# Nanobody mutations at an acidic and hydrophobic site on a HicB-like antitoxin

A glutamate on a β-strand marked the site examined here, together with neighbouring acidic residues and a helix bearing leucine and tyrosine side chains. The target was a HicB-like antitoxin domain-containing protein from the Terrabacteria group, and the binder was a 126-residue nanobody. All structures and binding effects were computed, and experiments would be needed to confirm them.

Target sequence: MRRFAVVLTPDLQDGGYVVTVPSLPGCVTEGDTVEEALANAKDAIALYLQYLNDKGEVPPLDPQSIVATVEVD

Starting nanobody: QVQLQESGGGLVAAGGSLRLSCAASGNFFFLLRMGWYRQAPGKERELVASITGNGSTDYADSVKGRFTISRDNAKNTVYLAMASLKPEDTAVYYCAASRRPSGSSRYYSERGYNYWGQGTQVTVSS

Residues were numbered sequentially along each chain, without an antibody numbering scheme. Each candidate was made from, and compared with, the best design up to that point, called the reference. All mutations were in the nanobody.

In the starting model, Phe28, Phe30 and Leu31 of CDR1 and Asn54 of CDR2 lay against the region around target Leu47 and Tyr48. In CDR3, Arg99, Arg100 and Asn114 converged on target Glu30, while Pro101 and Ser102 met the helix near target Asp43.

## Polar contacts of CDR3 and the CDR1 leucine

The first candidate, Ser102Ala with Asn114Pro, underperformed the reference in silico. These CDR3 residues had formed hydrogen bonds with target Asp43 and Glu30, respectively, and neither new side chain could donate one. Proline also restricts the backbone. The candidate could not be placed reliably on the target, and the effects of the two mutations could not be separated.

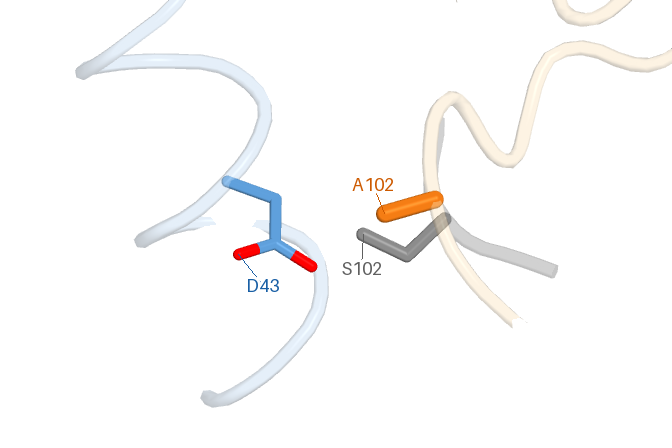
Ser102Ala near target Asp43, with the old side chain in gray, the new one in orange and target residues in blue. These views use one predicted model apiece and draw its polar contacts as dashes; only those that persist from model to model count as bonds in the text.

Leu31His combined with Arg100Gln underperformed by a wide margin. Leu31 had rested on target Ala44 and Tyr48, while Arg100 had lain along target Glu30 and Gly31 and formed salt bridges with Glu30, Asp32 and Glu36. The pair put a polar ring at a hydrophobic contact and removed a positive charge from an acidic one. Either could explain why no dependable binding geometry emerged.

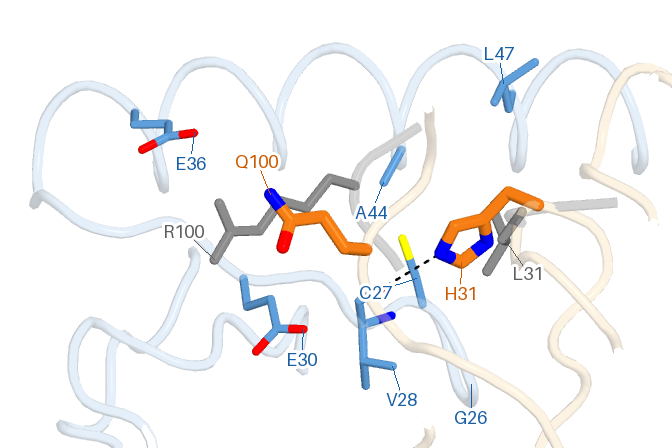
Arg100Gln and Leu31His with target residues including Glu30, Glu36, Ala44 and Leu47.

Leu31Val, made alone, underperformed in silico. Valine kept the hydrophobic character of this CDR1 position, yet the modelled complex became uncertain. Being shorter and branched next to the backbone, it probably could not reach target Ala44 and Tyr48 as leucine had.

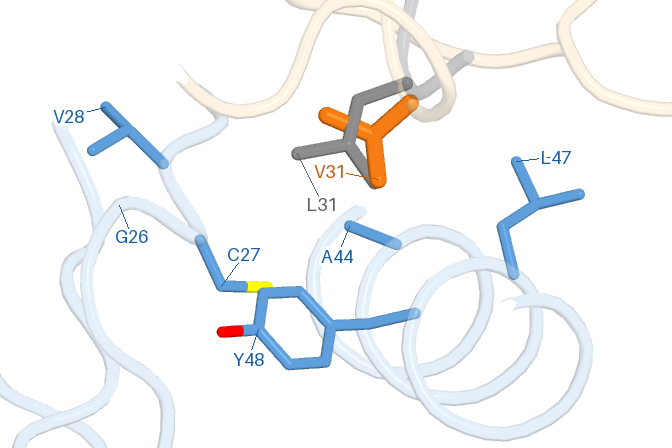
Leu31Val with target residues including Ala44, Leu47 and Tyr48.

## CDR2 and the middle of CDR3

The candidate carrying Asn54Thr and Ser104Gly outperformed the reference in silico and replaced it. In CDR2, threonine packed against target Leu47 as asparagine had. In CDR3, Ser104 had made no lasting contact, and glycine only grazed target Glu36 and Asn40.

The larger changes lay nearby. Nanobody Ser105 gained a hydrogen bond to target Asp32 and a backbone hydrogen bond to Glu36, and Pro101 exchanged its contact with target Asn40 for one with Leu47. Glycine may have let the loop settle differently, although neither mutation was tested alone.

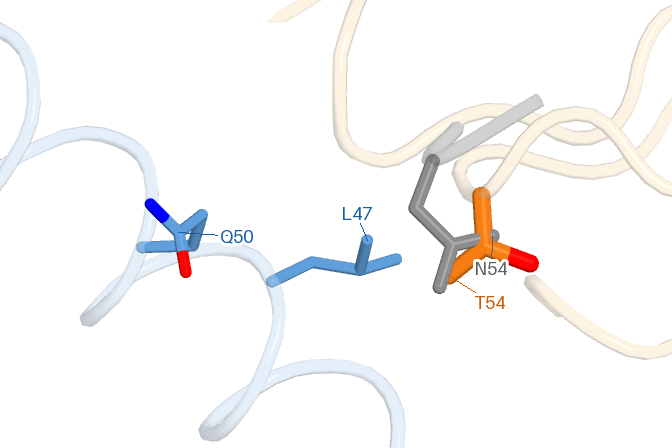
Asn54Thr beside target Leu47 and Gln50.

With Arg106Gly, the design underperformed. This CDR3 arginine had packed against target Asp32, formed a salt bridge with it and donated a hydrogen bond to the backbone of target Asp14. Glycine kept none of these contacts, and neighbouring Ser105 lost its hydrogen bonds to target Asp32 and Glu36. The arginine therefore appeared both to complement the acidic surface and to hold this stretch of loop in place.

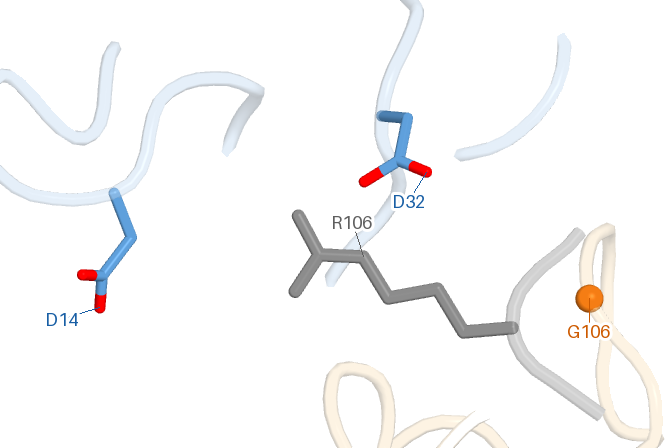
Arg106Gly with target Asp14 and Asp32.

Pro101Tyr underperformed severely in silico. Proline had fitted against Asp43, Ala44 and Leu47 of the target helix, whereas tyrosine lay against Asn40 and Asp43. Nanobody Arg99 picked up a contact with target Val28, but Ser102 lost its hydrogen bond to target Asp43, and Ser105 its bonds to Glu36. The small, rigid ring had probably both filled the space beside the helix and shaped the loop.

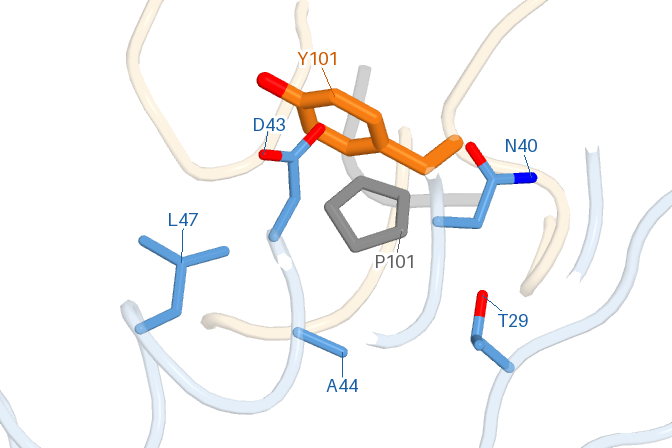
Pro101Tyr with target residues including Asn40, Asp43, Ala44 and Leu47.

The single mutation Arg100Asn also underperformed by a large margin. The short, neutral amide could not reproduce the salt bridges to target Glu30, Asp32 and Glu36, and no trustworthy complex was obtained. Replacing this arginine was thus enough by itself to undermine predicted binding.

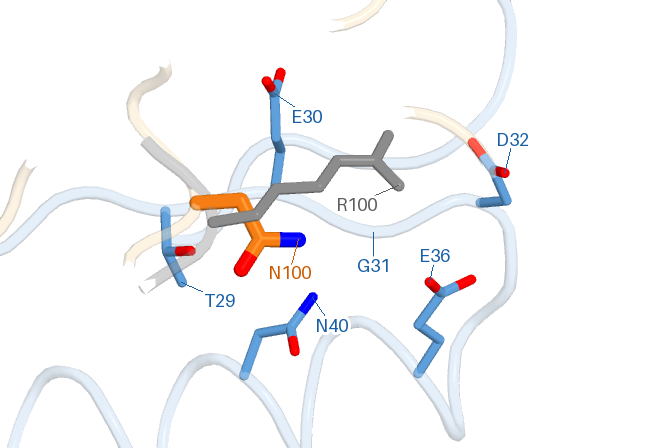
Arg100Asn with target residues including Glu30, Gly31, Asp32 and Glu36.

Ser102Tyr outperformed the reference in silico and was carried forward. Serine's hydrogen bond to target Asp43 gave way to packing of the tyrosine against the same residue, and nanobody Thr54 lost its contact with target Leu47. The broader surface of the ring may have more than compensated, which suggested that the serine hydrogen bond was dispensable.

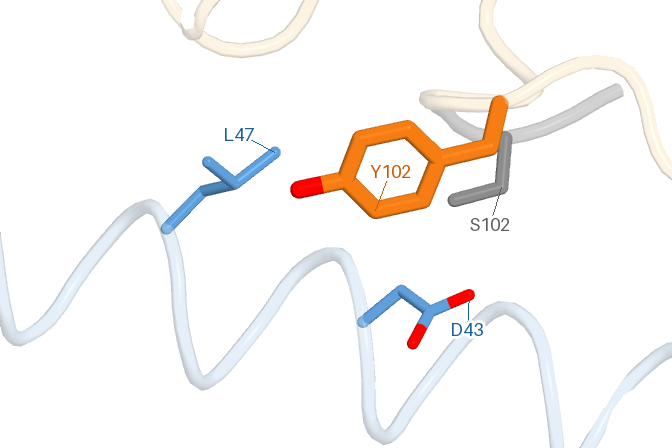
Ser102Tyr near target Asp43 and Leu47.

## The interface rim and the flanks of the strand

Tyr113Trp performed on a par with the reference, which was retained. Neither aromatic side chain engaged the target consistently from this position late in CDR3, so the larger ring apparently had nothing to add.

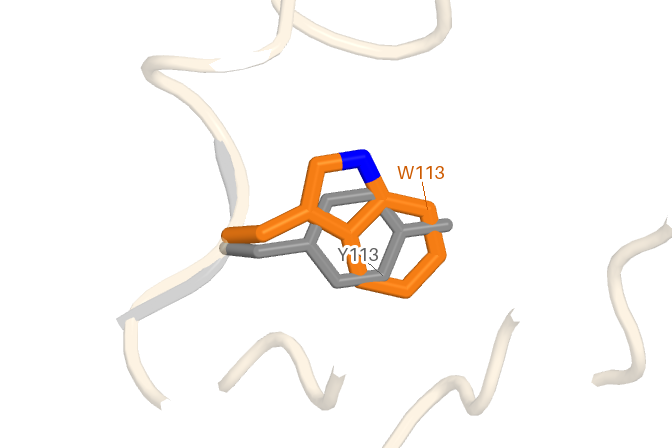
Tyr113Trp, with no target residue close enough to be drawn.

Together, Leu31Ile and Arg99Tyr underperformed markedly in silico. Leu31 had by then been packing against target Ala44, Leu47 and Tyr48. Arg99 had made a backbone hydrogen bond to target Thr29 and a salt bridge with Glu30. Isoleucine shares valine's branching near the backbone, and tyrosine lacks the charge to pair with glutamate. Both were plausible causes, but the predicted arrangement was too uncertain to show either.

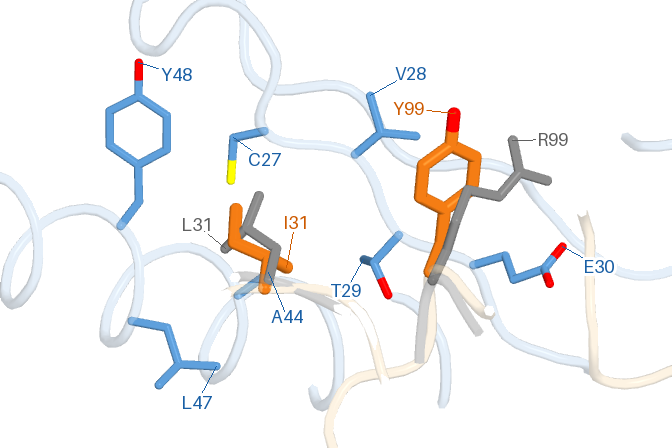
Leu31Ile and Arg99Tyr with target residues including Thr29, Glu30, Ala44, Leu47 and Tyr48.

Thr52Ser, in CDR2, substantially underperformed the reference. Neither residue made a stable contact with the target, and the only contact lost was between nanobody Pro101 and target Asp43. The contacts did not explain so large an effect, although the threonine methyl group may have supported the nanobody's own loop structure.

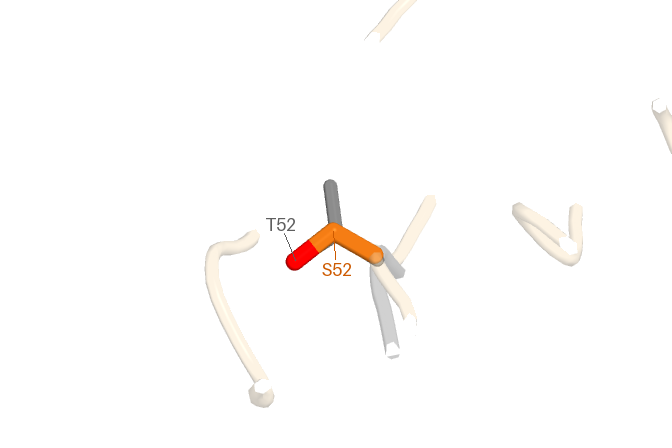
Thr52Ser, with no target residue near enough to be shown.

The pairing of Leu31Asn with Arg100Phe underperformed heavily in silico. It placed an amide where leucine had met target Ala44, Leu47 and Tyr48, and an uncharged ring where arginine had met target Glu30, Asp32 and Glu36. Each seemed chemically mismatched to its surroundings, and the model gave no reliable placement from which to judge them separately.

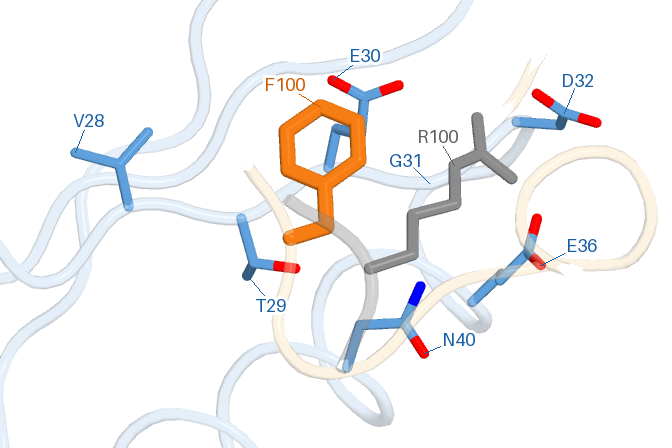
Arg100Phe, with the variant laid onto the earlier design's pose, near target Glu30, Asp32 and Glu36.

Arg111Lys left performance essentially unchanged and was not kept. This CDR3 arginine had only brushed target Asp14, and lysine made no persistent contact. The charge was preserved, and the marginal contact seemed to matter little.

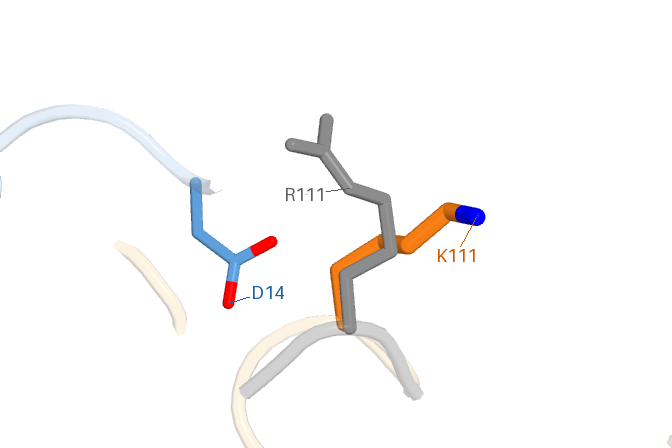
Arg111Lys near target Asp14.

## The helix face and the acidic cluster

Gly53Ala outperformed the reference in silico and took its place. Glycine had made no steady contact from this CDR2 position, whereas the new methyl group lightly touched target Leu47. Nanobody Pro101 lost its contact with target Asp43, so that loss alone was unlikely to explain the Thr52Ser result. Alanine may have filled a small gap or stiffened the loop.

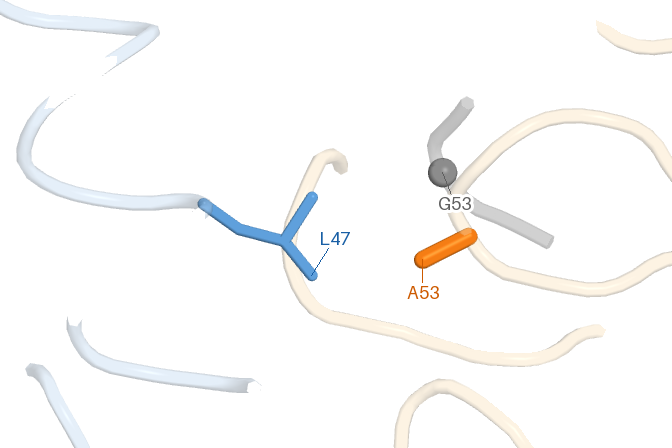
Gly53Ala beside target Leu47.

Phe30Tyr roughly matched the reference and was not adopted. Both rings packed from CDR1 against target Leu47, Tyr48 and Tyr51. The shared aromatic surface appeared to do the work, with no evident gain from the hydroxyl group.

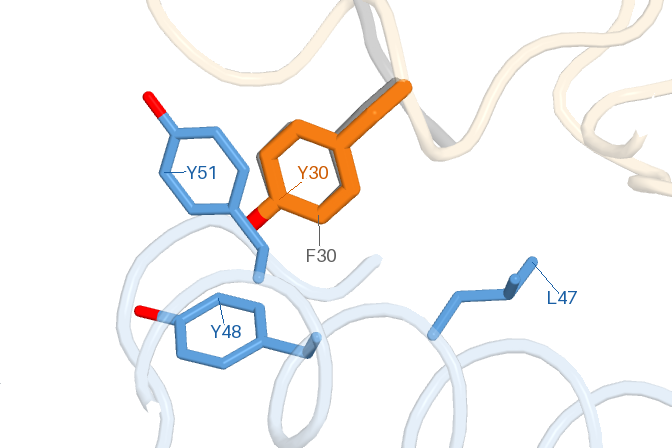
Phe30Tyr with target Leu47, Tyr48 and Tyr51.

Arg100Lys underperformed sharply in silico. Lysine kept the salt bridges to target Asp32 and Glu36 and still packed against Glu30, but it lost the salt bridge to Glu30 and the contact with Gly31. A new contact between nanobody Tyr102 and target Leu47 did not compensate. Positive charge alone was therefore insufficient. Arginine's broad guanidinium group could probably span the acidic cluster in a way that a single amino group could not.

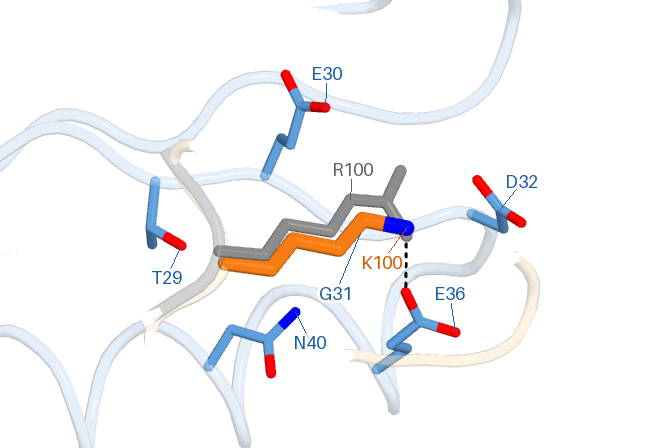
Arg100Lys with target residues including Glu30, Gly31, Asp32 and Glu36.

Ala53Ile underperformed the reference by a wide margin. Isoleucine packed more fully against target Leu47, nanobody Phe28 reached target Tyr51, and Arg99 added contacts with target Thr29 and Glu30. However, Arg100 lost its contact with target Gly31 and its salt bridge with Glu36, and Pro101 left target Ala44. The bulkier side chain seemed to shift the nanobody, gaining some contacts at the expense of more valuable ones.

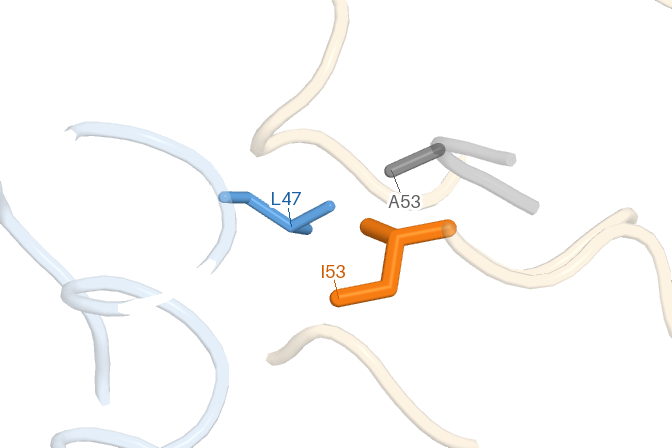
Ala53Ile beside target Leu47.

## The complete interface

The best design carried Gly53Ala, Asn54Thr, Ser102Tyr and Ser104Gly. It far outperformed the starting nanobody in silico, and its interface was predicted with confidence.

Final nanobody: QVQLQESGGGLVAAGGSLRLSCAASGNFFFLLRMGWYRQAPGKERELVASITATGSTDYADSVKGRFTISRDNAKNTVYLAMASLKPEDTAVYYCAASRRPYGGSRYYSERGYNYWGQGTQVTVSS

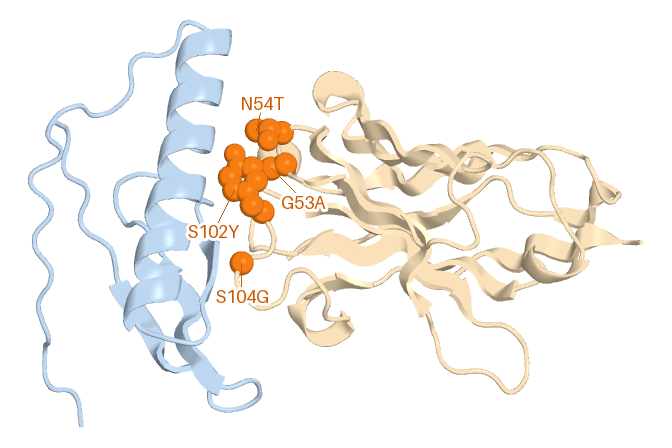
The final complex, with the target in pale blue, the nanobody in pale orange and side chains that differ from the start as orange spheres.

On the acidic side of the site, the predictions favored arginine at nanobody position 100, bridging target Glu30, Asp32 and Glu36, and at position 106, pairing with target Asp32. Ser105 added hydrogen bonds to target Asp32 and Glu36. Arg99 and Asn114 engaged target Glu30, although each was mutated only alongside another residue.

Along the target helix, the predictions favored closely fitted hydrophobic side chains: leucine at nanobody position 31 and proline at 101 against target Ala44 and Leu47, phenylalanine or tyrosine at 30 against Leu47, Tyr48 and Tyr51, and tyrosine at 102 against Asp43. Phe28, which was never varied, covered target Pro25, Gly26 and Tyr48. Alanine was preferred to both glycine and isoleucine at nanobody position 53, and Thr54 and Gly104 were supported only as a pair. Conservative changes at 111 and 113 made little difference.

The predictions argued against replacing Arg100, even with lysine, removing the Arg106 side chain, shortening Leu31 or Thr52, and placing bulky residues at nanobody positions 53 or 101.